# Reading the interface of a minibinder against a DUF6869 protein

The target was a DUF6869 domain-containing protein from Paraburkholderia lycopersici, possibly a single domain of it: MDYEKNFWAHMTLDDLIDEDASKALVIIEHIAKKDGSEFALANLAAGPLETLLSKHGEALIDNIKISVKSNSELKSALGLIWKNNIPGNVWDAIQKIR

The starting design was a 66-residue minibinder: NLSEEEKEELAKDYNEAKALFLIYAEEVLKMVDKMGASDEAKEFVEKALDFALLVLDTTYEVMINQ

Predicted starting complex, target first:
Amino acid sequence: MDYEKNFWAHMTLDDLIDEDASKALVIIEHIAKKDGSEFALANLAAGPLETLLSKHGEALIDNIKISVKSNSELKSALGLIWKNNIPGNVWDAIQKIR
Amino acid sequence: NLSEEEKEELAKDYNEAKALFLIYAEEVLKMVDKMGASDEAKEFVEKALDFALLVLDTTYEVMINQ
């Protein structure tokens, strides 16, 4: 894929997960609040949330602990996550807050 | 914090990406219908496309308001 020809690729959530994990988390929080349906939360969990935790969970786990106190939809999405490639220490922390 | 020039470029890129996505989504729905998919399969595909659009729109909204 021609990176320079597709500038919005930097603006996609998957690219933000690599380039600005804190911003990616904010976007995921907003998605959960906008559409708290089981379908949307399952897709959020299986897609961008799992990817974010796999790549940056250690850096973000404390932010996530705070966020779930005021974002019950995000907490619900955490309950739908499978371990897959999430590091064991991050996974253990998620188990304690979901 | 985005400059006015960066916001204009982001809006242009977002509009182009959304237009391409909507064309893609329409073609996917036509293909699913042509294949004789069940009503449930068609609804699932519609919901999946709606979720992808929600991700695109929400990403733009967060970026443009920073």
């Amino acid at each position: 894929m021609d990176y320079e020809k597709n500038f919005w690729a930097h603006m996609t959530l998957d690219d933000l997960i690599d380039e600005d994990a804190s911003k990616a988390l904010v976007i995921i929080e907003h998605i959960a609040k906008k559409d708290g349906s089981e379908f949307a939360l399952a897709n959020l969990a299986a897609g961008p949330l799992e990817t974010l935790l796999s790549k940056h969970g250690e850096a973000l786990i404390d932010n996530i602990k705070i966020s779930v106190k005021s974002n019950s939809e995000l907490k619900s999405a955490l309950g739908l996550i499978w371990k897959n490639n999430i590091p064991g220490n991050v996974w253990d922390a998620i188990q304690k807050i979901r | 914090n985005l400059s006015e020039e960066e916001k204009e470029e982001l809006a242009k890129d977002y509009n182009e990406a959304k237009a391409l996505f909507l064309i893609y989504a329409e073609e996917v729905l036509k293909m699913v219908d042509k294949m004789g998919a069940s009503d449930e399969a068609k609804e699932f595909v519609e919901k999946a496309l709606d979720f992808a659009l929600l991700v695109l729109d929400t990403t733009y909204e967060v970026m443009i308001n920073q």

The site was mostly helical. The binder's second helix lay along a hydrophobic stretch that included target Leu13, Leu16, Val26, Ile27 and Ile31, bordered by Lys23 and Lys34 and extending to Phe39, Ala40 and Leu44. Its first helix met target Phe7, Trp8 and Met11.

Each variant was compared with its parent, the best design up to that point. All structures and effects were computed, and none was measured in the laboratory.

## 1. Leu20Ala/Ala41Gly/Ala52Gly/Met63Leu

These mutations were predicted to strengthen binding, and the variant became the parent. Binder Met63 had rested against target Leu16 and Lys23, whereas the shorter, branched leucine kept only the hydrophobic Leu16. The other mutated positions had no consistent contact before or after, so the contacts did not reveal the source of the gain.

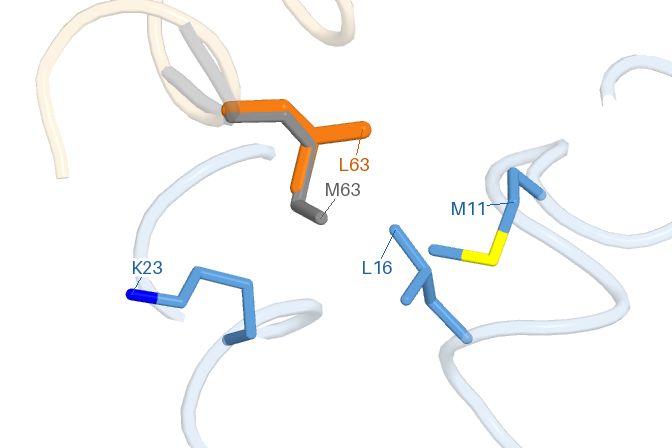
Met63Leu is shown beside target Met11, Leu16 and Lys23, with the old side chain gray, the new one orange and the target's residues blue. These views use one predicted model apiece and draw its polar contacts as dashes; the discussion ignores those that don't recur across predictions.

## 2. Ala37Phe/Glu43Asp/Phe51Tyr/Leu56Met

Predicted binding was essentially unchanged, and the parent stayed. Binder Tyr51 retained target Ala40 and Asn43 but lost Leu44, while Met56 added target Ala9 to the existing Trp8 contact. Positions 37 and 43 remained off the interface. Either tyrosine was a tolerable aromatic substitute, or new packing, including binder Thr59 on target Trp8, offset its cost.

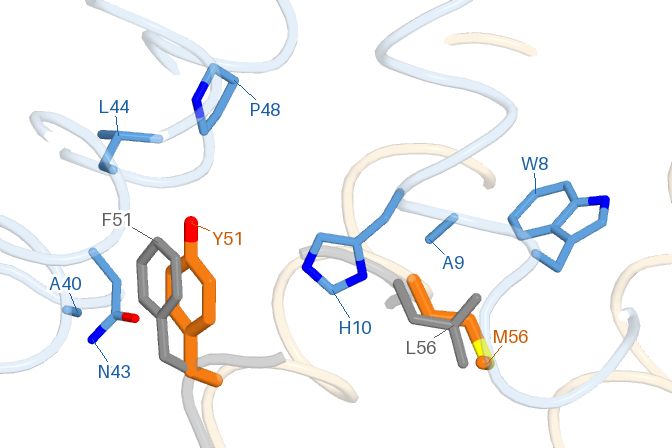
Phe51Tyr/Leu56Met is shown with target Trp8, Ala9, Ala40, Asn43 and Leu44.

## 3. Lys12Ser/Asp13Arg/Ala17Val/Lys47Leu

This combination was predicted to be neutral and was not kept. Binder Arg13 gave up a marginal contact with target Phe7, Val17 stayed on target Trp8, and position 12 remained free. Leu47 lay against target Phe39 as lysine had, suggesting that this contact relied on the side chain's carbons more than its charge.

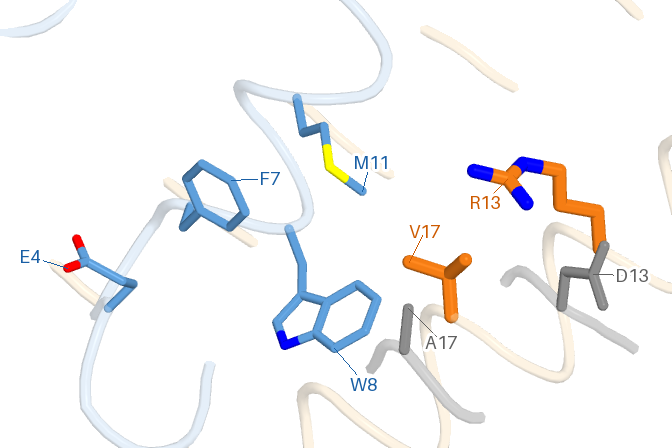
Asp13Arg/Ala17Val appears near target Phe7, Trp8 and Met11.

## 4. Leu10Val/Asp13Glu/Phe44Trp/Leu54Met

The result was a large predicted loss. Binder Met54 held target Lys34 and Asp35 but lost Ile31, and shortening Leu10 traded packing on target Trp8 for a graze of Met11. Trp44 stayed on target Phe39. Glu13 reached target Met11 and binder Thr58 gained a hydrogen bond to Lys34, but the lost hydrophobic packing may have outweighed both.

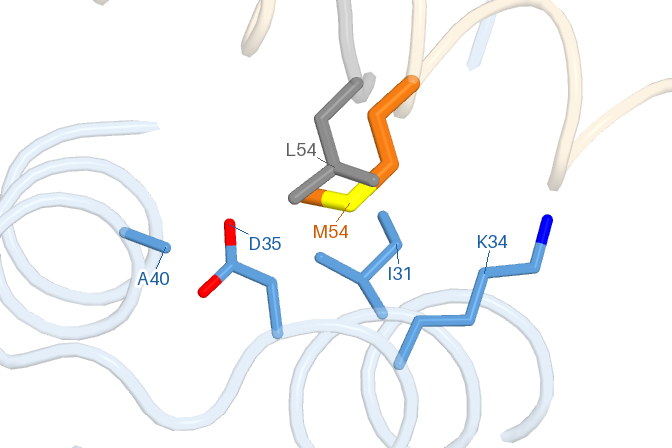
Leu54Met is drawn among target Ile31, Lys34 and Asp35.

## 5. Phe44Tyr/Thr58Tyr

This pair was predicted to destabilize the complex severely. The binder could not be placed reliably, leaving its new contacts unknown. In the parent, Phe44 had touched target Phe39, and the small Thr58 had nestled among target His30, Ile31 and Lys34. Tyrosine may have been too bulky there, although the added hydroxyl at position 44 could also have contributed.

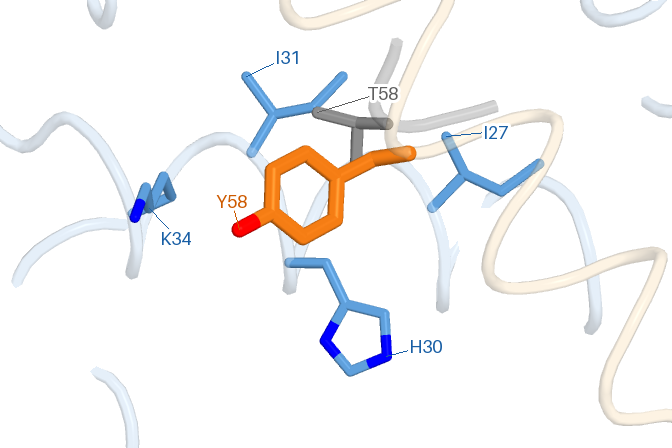
Thr58Tyr is shown with target His30, Ile31 and Lys34.

## 6. Glu16Thr/Phe51Leu/Tyr60Gln/Leu63Ile

Binding was predicted to weaken sharply, and no trustworthy arrangement of the complex emerged. Binder Glu16 and Tyr60 had lacked stable contacts, whereas Phe51 had covered target Ala40, Asn43 and Leu44, and Leu63 had met target Leu16. Removing the broad aromatic ring was a plausible cause, but its effect could not be separated from the others.

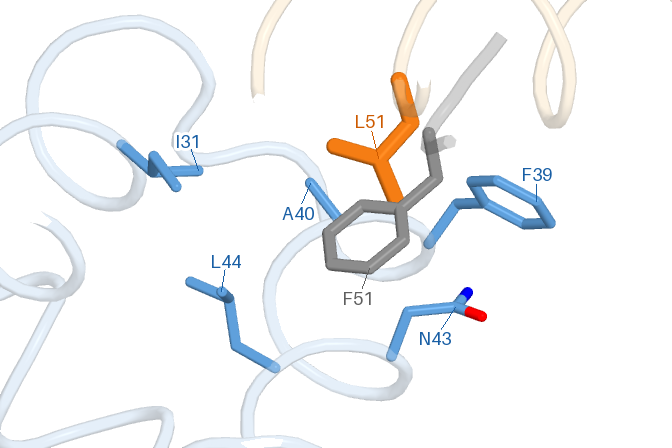
Phe51Leu appears beside target Ala40, Asn43 and Leu44.

## 7. Phe51Ser/Val62Met

A large predicted loss followed, again without a dependable model of the complex. Small, polar serine was unlikely to replace the packing of binder Phe51. Farther along the helix, Val62 had fitted against target Val26, Ile27 and His30, where methionine may have been too long.

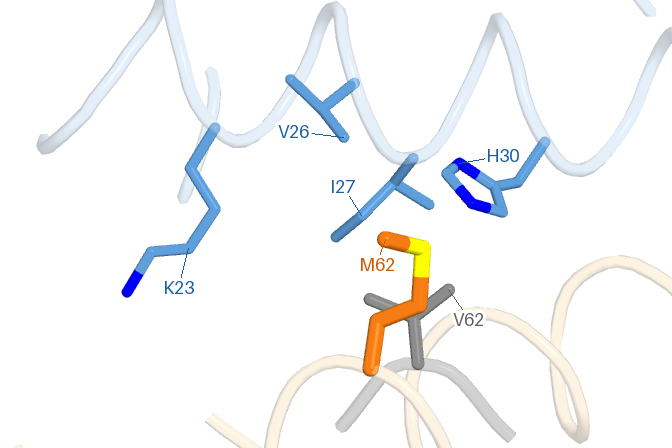
Val62Met is drawn with target Val26, Ile27 and His30.

## 8. Phe51Tyr/Leu54Val/Glu61Arg/Val62Tyr

These mutations were predicted to weaken binding greatly. Binder Arg61 abolished the salt bridge to target Lys34, Val54 fell short of target Ile31, and Tyr51 lost target Leu44. The bulky Tyr62 shifted from target His30 toward Lys23. It may have displaced its neighbors, since binder Leu63 left target Leu16 and Gln66 lost its hydrogen bond to Lys23.

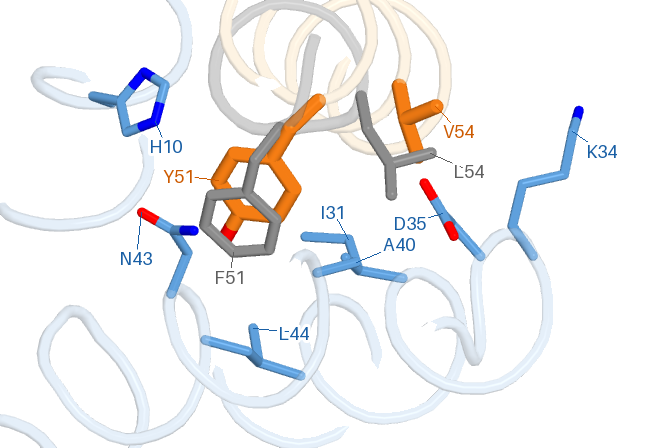
Phe51Tyr/Leu54Val is shown with target Ile31, Lys34, Asp35, Ala40, Asn43 and Leu44.

## 9. Lys12Arg/Lys47Leu/Glu61Gln/Val62Leu

The predicted loss was large here too. Binder Gln61 replaced the salt bridge to target Lys34 with a hydrogen bond, while Leu47 and Leu62 kept the parent's partners and Arg12 had none. Because Lys47Leu had appeared in a neutral variant, the missing charge at 61 or the extra bulk at 62 seemed the likelier cause.

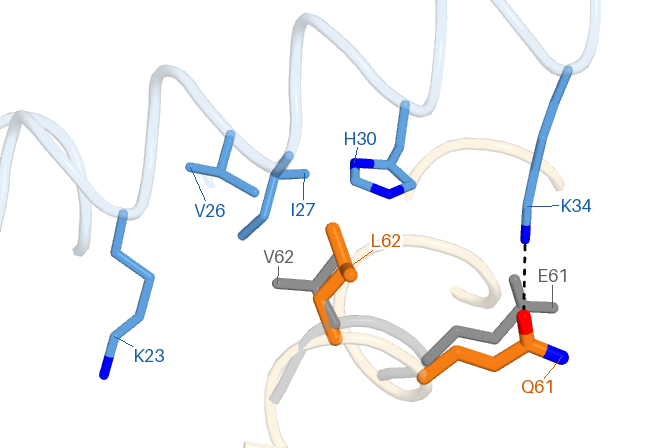
Glu61Gln/Val62Leu appears with target Val26, Ile27, His30 and Lys34.

## 10. Asp13Asn/Ala48Ser

This pair was predicted to stabilize the complex and was carried forward in the new parent. Binder Asp13 had only brushed target Phe7, but Asn13 settled against target Trp8. A neutral amide is easier to shield from water than a carboxylate, which may have helped beside the indole ring. Position 48 grazed target Phe39 before and after, though a contribution from serine could not be excluded.

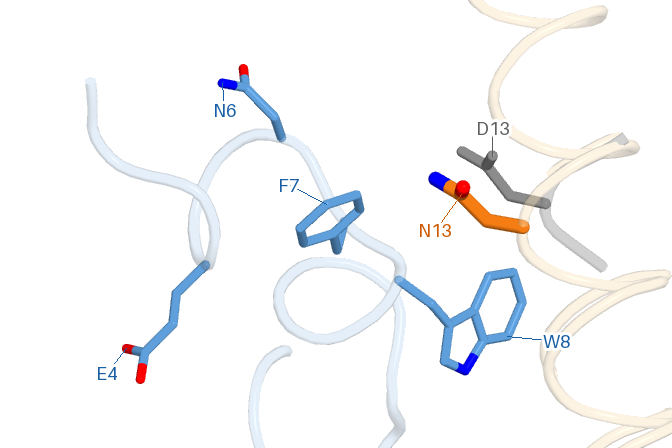
Asp13Asn is drawn near target Phe7 and Trp8.

## 11. Glu9Ser/Leu10Met/Ala17Trp/Tyr60Leu

Against the new parent, this set brought a large predicted loss. Binder Trp17 lay on target Trp8 and Thr12, where alanine had scarcely reached Trp8, and Met10 added target Phe7 to Met11. Ser9 skimmed target Glu4, and position 60 stayed clear. The broader contacts did not explain the outcome, a reminder that touching more of a target need not mean fitting it better.

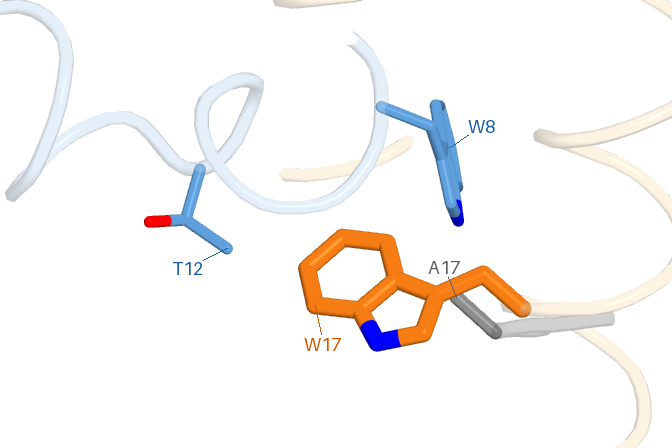
Ala17Trp is shown beside target Trp8 and Thr12.

## 12. Phe44Gly/Leu56Tyr/Val62Leu/Gln66Lys

This variant was predicted to destabilize the complex strongly. Binder Gly44 nearly lost target Phe39 and may have loosened the helix. Lys66 gave up the hydrogen bond to target Lys23 and brought a like charge near it. Tyr56 stayed on target Trp8, Leu62 added target Val26, and binder Thr58 gained a hydrogen bond to target Lys34, evidently without compensating.

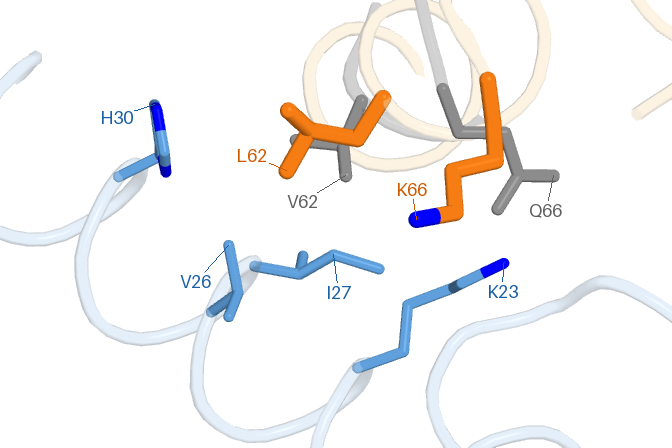
Val62Leu/Gln66Lys appears with target Lys23, Val26, Ile27 and His30.

## 13. Glu9Ala/Lys47Val

The two mutations were predicted to weaken binding. The contacts offered no clear reason: binder position 9 remained free, Val47 still met target Phe39, and binder Leu2 and Glu6 newly touched target Trp8. Valine favors helices less than lysine or leucine does, which might explain why it fared differently from the earlier Leu47.

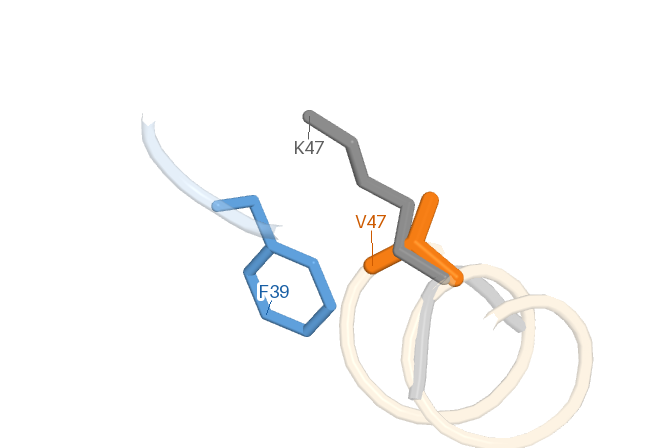
Lys47Val is drawn next to target Phe39.

## 14. Leu63Ala/Gln66Glu

This pair gave a predicted loss. In the current parent, binder Leu63 reached target Met11, Leu16 and Lys23, all beyond the reach of alanine. Glu66 turned the hydrogen bond with Lys23 into a salt bridge, but a charge pair at the end of the chain apparently could not repay the missing hydrophobic packing.

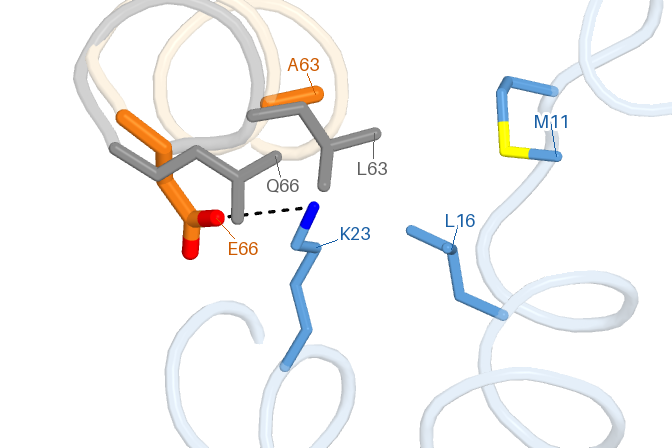
Leu63Ala/Gln66Glu is shown with target Met11, Leu16 and Lys23.

## 15. Glu9Leu/Asn13Leu/Thr59Met/Glu61Gln

Together these were predicted to destabilize the complex. Binder Met59 extended beyond target Ile27 to Met11, Thr12 and Leu13, while binder Leu63 lost target Leu16, perhaps through crowding. Gln61 again reduced the salt bridge with target Lys34 to a hydrogen bond. The binder's new leucine at 13 kept target Trp8, which Leu9 only brushed.

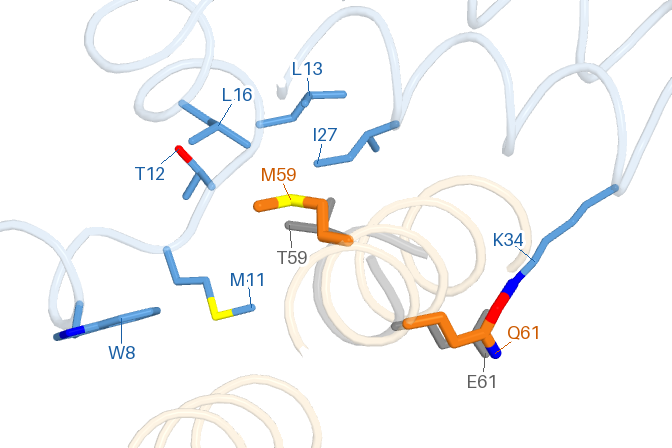
Thr59Met/Glu61Gln appears among target Met11, Thr12, Leu13, Leu16, Ile27 and Lys34.

## 16. Val32Ala/Phe51Tyr/Val55Leu/Asn65Ser

Weaker binding was predicted for this set. Binder Leu55 met target His10 instead of Leu13 and Ile31, and Tyr51 again lost target Leu44. Positions 32 and 65 stayed off the interface. Binder Thr59 moved from target Ile27 to Thr12, and Gln66 released target Lys23. This pattern suggested a shifted helix, possibly because leucine overfilled the space that valine had occupied.

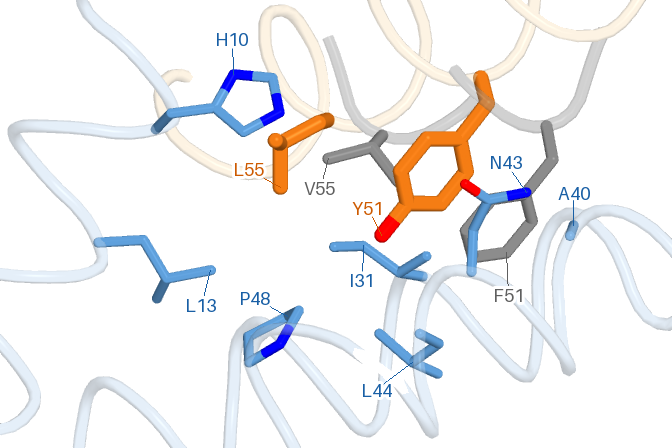
Phe51Tyr/Val55Leu is drawn with target His10, Leu13, Ile31, Ala40, Asn43 and Leu44.

## 17. Glu9Asp/Phe44Leu/Lys47Glu/Glu61Lys

These mutations produced a large predicted loss. Binder Lys61 placed a positive charge close to target Lys34, where glutamate had formed a salt bridge. Leu44 and Glu47 both stayed on target Phe39, and Asp9 made no lasting contact. Repulsion was the most evident explanation, though it was not tested alone.

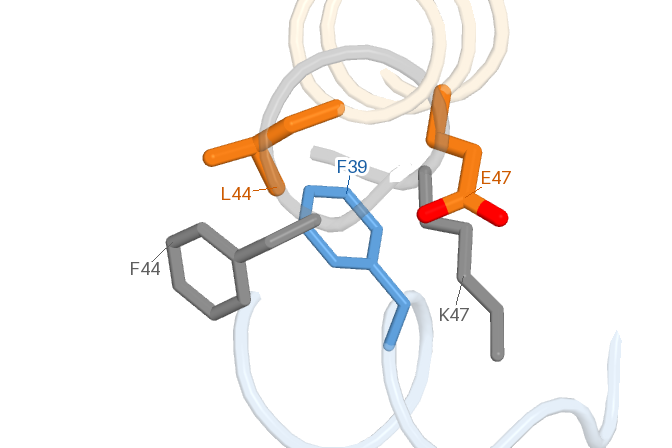
Phe44Leu/Lys47Glu is shown beside target Phe39.

## The resulting design

Variant 10 was the best overall, with a predicted gain in binding over the start. It carried Asp13Asn/Leu20Ala/Ala41Gly/Ala48Ser/Ala52Gly/Met63Leu, and its interface was modelled with confidence.

Its sequence was: NLSEEEKEELAKNYNEAKAAFLIYAEEVLKMVDKMGASDEGKEFVEKSLDFGLLVLDTTYEVLINQ

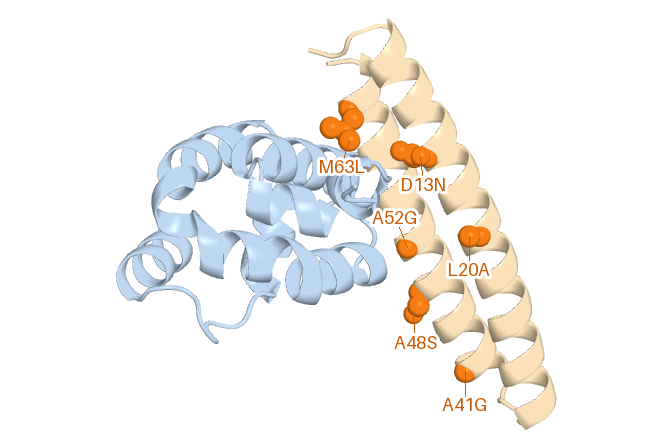
The whole final complex is shown with the target pale blue, the binder pale orange and the side chains that differ from the start as orange spheres.

## What the target wants from a binder

The predictions favored a closely fitted second helix, although mutations always came in groups, so each preference remained an inference. Binder Phe51 supplied an aromatic ring over target Ala40, Asn43 and Leu44, while Phe44 and Lys47 lay against target Phe39. Binder Leu54 and the compact Val55, Thr58, Thr59 and Val62 followed the surface around target Ile27 and Ile31, and Leu63 provided hydrophobic reach to target Leu16.

At the edges, the predictions favored a negative charge at binder position 61 for target Lys34, a hydrogen-bonding Gln66 for target Lys23, and a neutral Asn13 beside target Trp8. They disfavored variants that enlarged the compact central residues, stripped bulk from binder positions 44, 51 or 63, or neutralized or reversed the charge of Glu61, even when new contacts formed elsewhere.